A single tryptophan sits among the strands, loops and helices of the site explored here, on a calcineurin-like phosphoesterase domain-containing protein from Alphaproteobacteria. The binder is a nanobody. All structures and binding effects below are computed, with none measured.

Target: MIVAQVSDIHAAPGNDNMSRLARAVSWLAEVKPDAIVVSGDLIDEGWIEGYAEIGSRLNELNCPVLVVPGNSDNRHALSSAFTNRHGQVDNCEAVHFRAEFGTIRLVGLDTSLSGSAAGDVAQHLDWLKQALDLPGAQSTLIFTHHHVVPCGIPPMDAVIAQGREELSAMLTQRSLRPLAISSGHVHRPMSAALAAIPTHICGSICAANPLWFGGPSVPAVNDPPMIMVHRFAADGLVSSHVGV

Starting nanobody: QVQLVESGGGLVQPGGSLRLSCAASGSDFSNTEYGWYRQAPGKQRELVAHINVDGSTNYADSVKGRFTISRDNAKNTVYLQMNSLKPEDTAVYYCNEEGTLLPGGAIVYYYGLRSWGQGTQVTVSS

Numbering runs sequentially along each chain, without an antibody scheme. Every change falls in the nanobody's CDR3 loop.

## Mutant 1

The starting design, our current lead, has no reliable placement on the target. What comes of E98N/Y109S/Y110G, which removes a charge and two aromatic rings?

Prediction: The combination is expected to hurt. The mutant also lacks a dependable pose, so contacts cannot explain why.

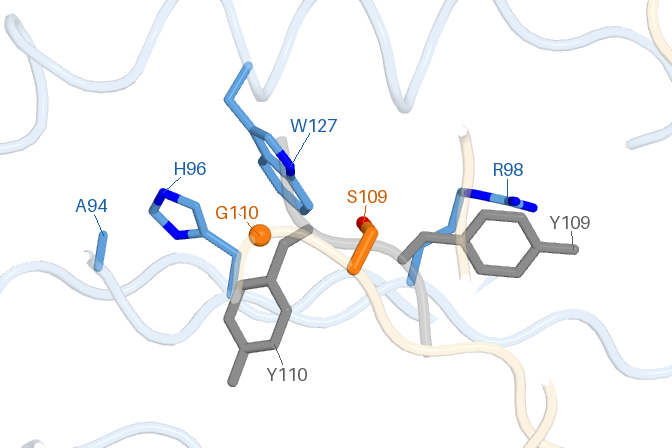
Y110G and Y109S near target A94, H96, R98 and W127, with the old binder overlaid on the new pose (old side chains gray, new orange, target blue). Each close-up shows one of several predicted models, with close polar atoms joined by dashes; the discussion ignores those that don't recur across predictions.

## Mutant 2

Still without a settled pose, L113 has no known partners. How does L113P fare?

Prediction: Binding is predicted to strengthen greatly, and this becomes the current lead. A pose emerges with P113 against target loop residues G87 and Q88. Proline restricts the backbone, which may hold CDR3 in a suitable shape.

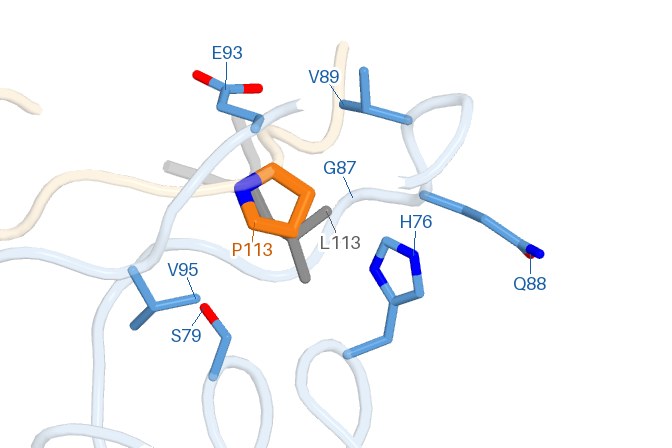
L113P with target H76, S79, G87 and Q88.

## Mutant 3

Binder E97 only grazes target N84. What happens with the hydrophobic replacement E97I?

Prediction: It is predicted to be very damaging, and the pose becomes uncertain. So faint a contact hardly explains this; the glutamate may instead support the loop's shape.

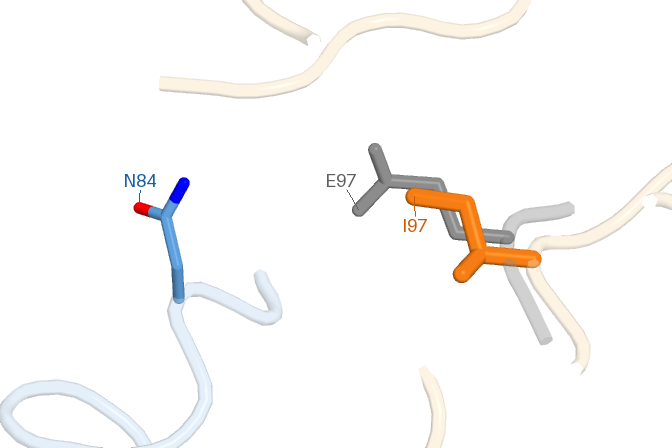
E97I beside target N84.

## Mutant 4

Binder R114 lies against target R85, both positively charged. What does R114Q do?

Prediction: The change is expected to help and joins the current lead. Q114 still rests on R85, probably keeping the contact while relieving repulsion.

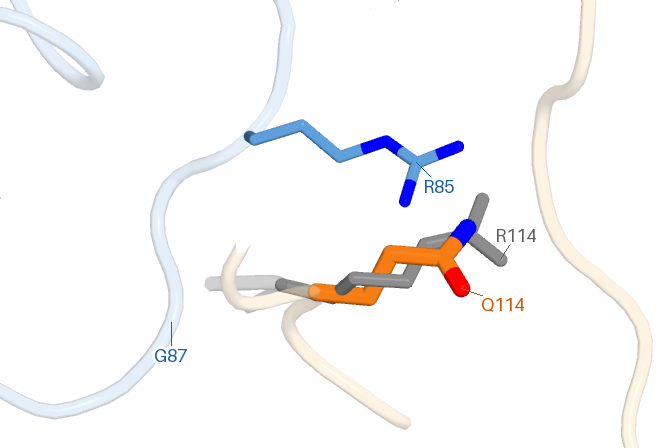
R114Q with target R85 and G87.

## Mutant 5

Binder Y110 contacts target T83 and F97 and makes a backbone hydrogen bond with R85. How does the smaller Y110N compare?

Prediction: It is predicted to weaken binding. N110 keeps only T83. Binder P113 gains contact with target H76 but loses the backbone bonds it makes to H86 and G87 in the current lead, suggesting that the tyrosine helps position its neighbors.

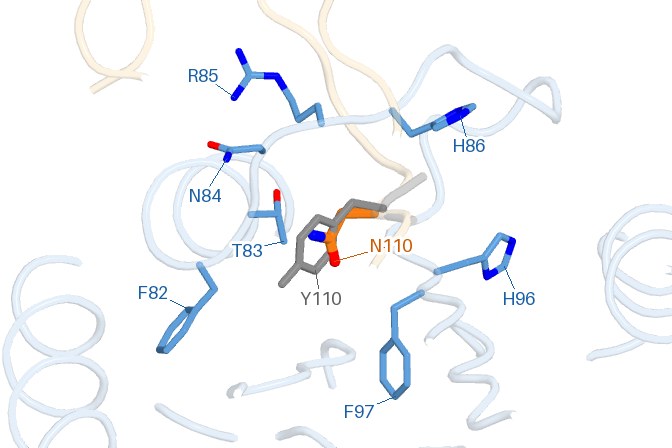
Y110N among target T83, R85 and F97.

## Mutant 6

Besides those backbone bonds, P113 touches target G87 and N91. What follows from P113Y?

Prediction: This is expected to hurt. The tyrosine reaches target R75, H76, S79, V89 and V95, and binder Q1 meets H86, but both bonds disappear. Backbone geometry seems to matter more here than added surface.

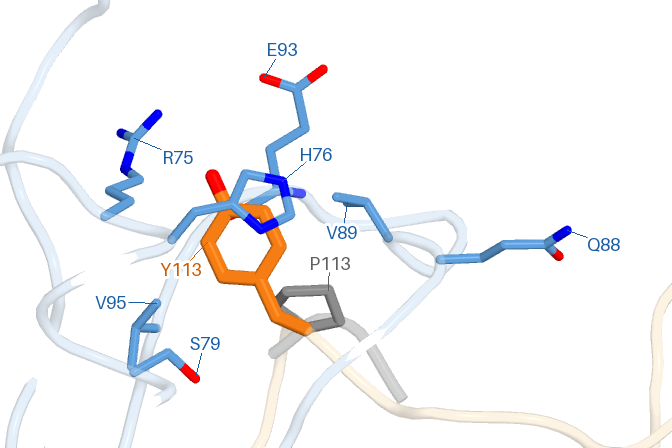
P113Y near target R75, H76, S79, V89 and V95.

## Mutant 7

E97Q/Y110R/S115Y alters Y110 and two peripheral residues: E97 brushes target N84 and R85, and S115 brushes H86 and G87. Where does that leave binding?

Prediction: Binding is predicted to weaken sharply, and no trustworthy pose remains. An arginine near target R85 could be repelled, but the three changes cannot be separated.

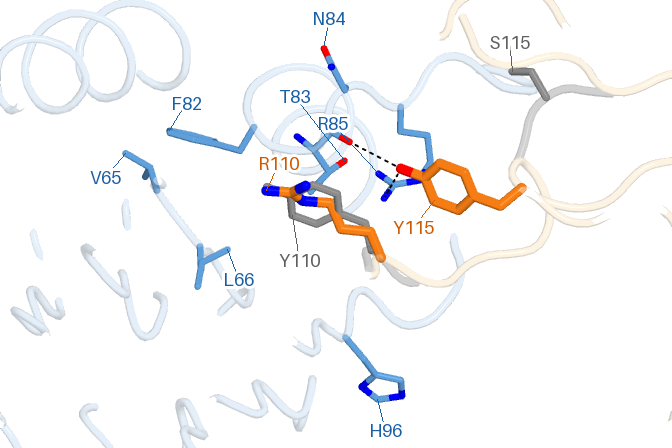
Y110R and S115Y with target F82, T83, N84 and R85.

## Mutant 8

Binder G105 skims target E100, I107 bonds to its backbone, and S115 lies lightly against H86 and G87. What is the effect of G105L/I107V/S115D?

Prediction: The set is predicted to be highly damaging. V107 keeps the bond, while L105 and D115 make only faint contacts. The pose shifts, adding a salt bridge from binder E33 to target R98 and contact from binder L47 to target Q130. However, binder L102 leaves target P64 and P113 loses both backbone bonds, losses that probably outweigh the gains.

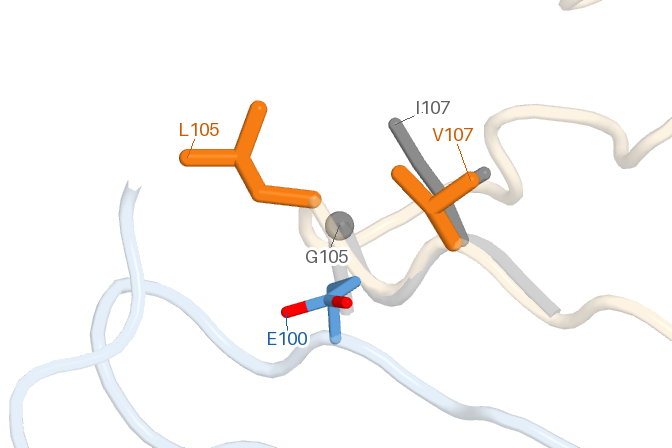
I107V and G105L beside target E100.

## Mutant 9

Binder G112 forms a backbone hydrogen bond with target R85. How does G112F affect the complex?

Prediction: It is expected to hurt badly, leaving no reliable pose. The ring may not fit, or the loop may need a bend that favors glycine.

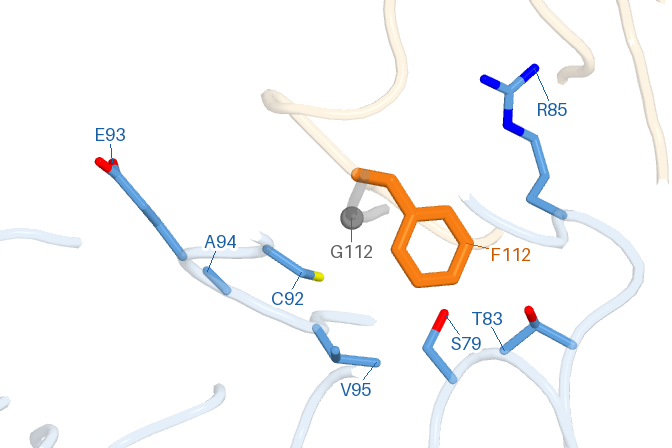
G112F among target S79, T83, R85 and V95.

## Mutant 10

Binder Y111 pairs with the backbone of target H96 and nestles against H96, F97 and W127. I107 and G112 bond to target E100 and R85, respectively. What does I107L/Y111Q/G112T bring?

Prediction: A large loss of binding is predicted, and the placement becomes uncertain. Losing the aromatic ring or the glycine could each be responsible.

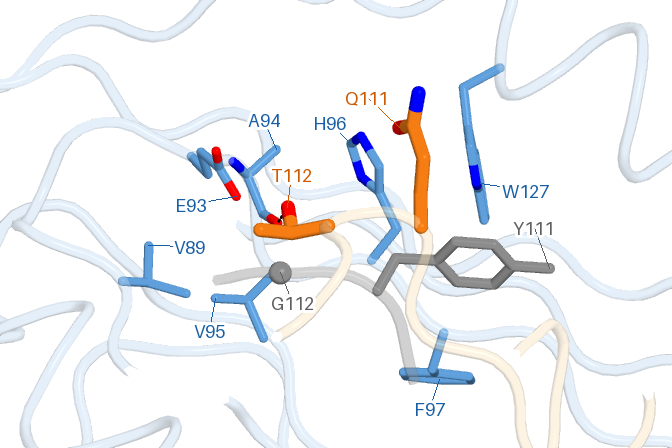
Y111Q and G112T with target H96, F97 and W127.

## Mutant 11

Binder T100 grazes target N84, A106 touches F101, and I107 bonds to the E100 backbone. How does T100H/A106I/I107T turn out?

Prediction: The trio is predicted to be advantageous and enters the current lead. I106 spans target M1, P64 and F101, T107 keeps the backbone bond, and H100 finds no lasting partner. Binder Y110 lets go of target F97. Better coverage of a hydrophobic patch is a plausible reason, though A106I is never tried alone.

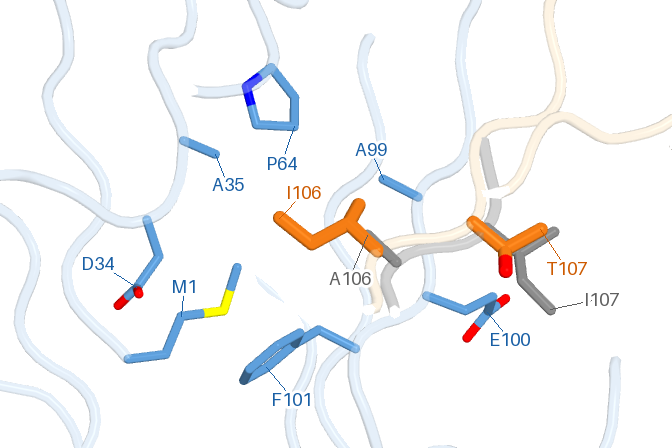
A106I and I107T near target M1, P64, E100 and F101.

## Mutant 12

Binder T107 holds the acidic target residue E100 backbone to backbone. What does a positive charge, T107R, do?

Prediction: It is predicted to be tolerated, with no clear gain, so the current lead stays. The bond persists and no salt bridge appears, perhaps because the side chain points away.

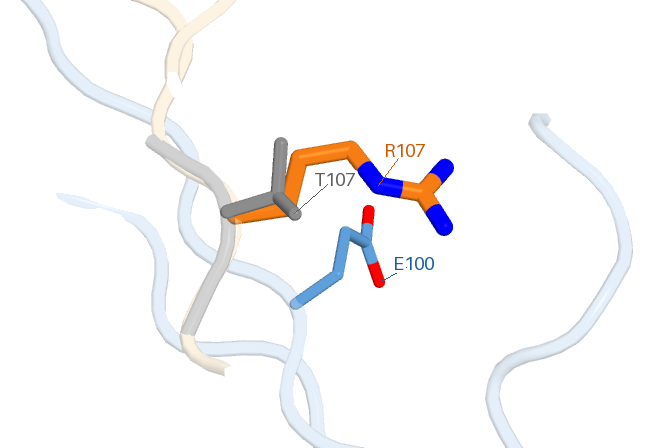
T107R beside target E100.

## Mutant 13

With T107 still bonded to target E100, what happens when T107I restores the original residue?

Prediction: Binding is expected to stay about the same, and T107 is kept. The backbone bond again survives, so the side chain seems to matter little. Mutant 11's gain therefore probably comes from A106I, T100H or both.

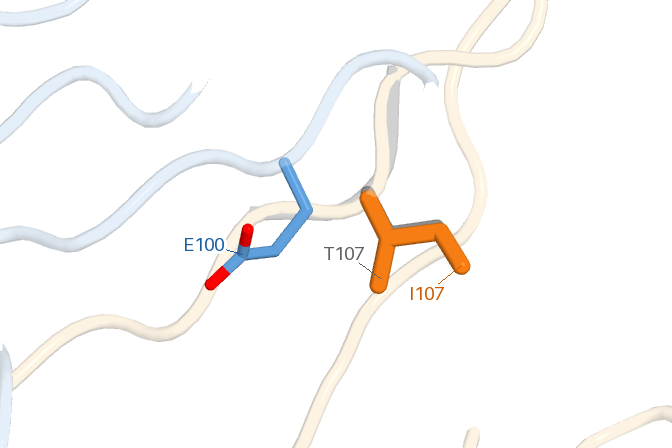
T107I beside target E100.

## Mutant 14

G112 retains its bond with target R85. What about a small side chain, G112S?

Prediction: It is predicted to weaken binding severely. S112 only brushes R85. Binder Y110 trades its R85 bond for simple contact, Y111 leaves target F97, and P113 loses its H86 bond. New contacts from binder V2 to target H86 and binder Y109 to target E100 apparently cannot compensate. Since phenylalanine also hurts, the loop probably needs glycine's compactness or backbone freedom.

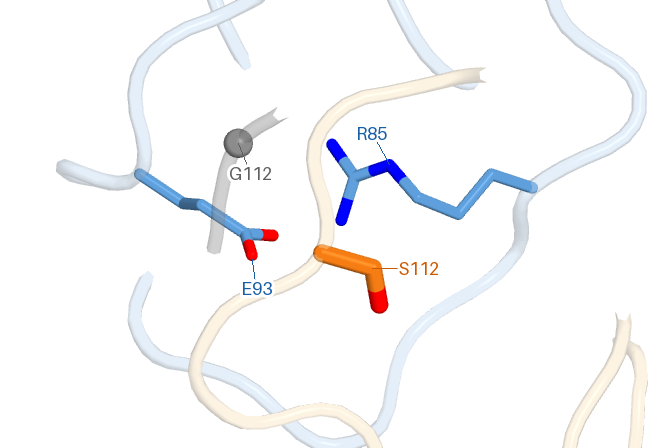
G112S with target R85 and E93, the old binder overlaid on the new pose.

## What this target wants

The best design is mutant 11, carrying T100H/A106I/I107T/L113P/R114Q. It is predicted to bind far better than the start, with moderate confidence in its interface.

Final nanobody: QVQLVESGGGLVQPGGSLRLSCAASGSDFSNTEYGWYRQAPGKQRELVAHINVDGSTNYADSVKGRFTISRDNAKNTVYLQMNSLKPEDTAVYYCNEEGHLLPGGITVYYYGPQSWGQGTQVTVSS

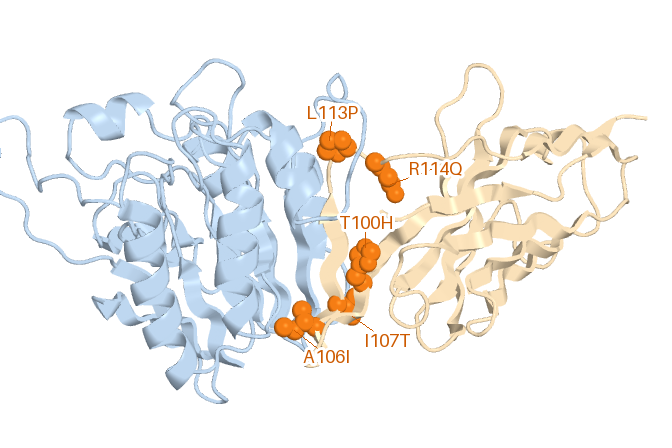
The final complex, target pale blue and binder pale orange, with side chains that differ from the start as orange spheres.

The predictions favor a CDR3 that runs along a target strand, with binder T107, Y109 and Y111 pairing with the backbones of E100, R98 and H96. Position 107 accepts threonine, isoleucine or arginine. Hydrophobic side chains accompany this pairing: binder L102 on target P64, I106 on M1, P64 and F101, V108 on L66, and Y111 on H96, F97 and W127.

Against the target loop from T83 to N91, the predictions favor tyrosine at binder position 110, glycine at 112, proline at 113 and neutral glutamine at 114. They argue against a side chain at 112, a positive charge at 114, isoleucine in place of binder E97, and extra contacts gained at the cost of backbone hydrogen bonds.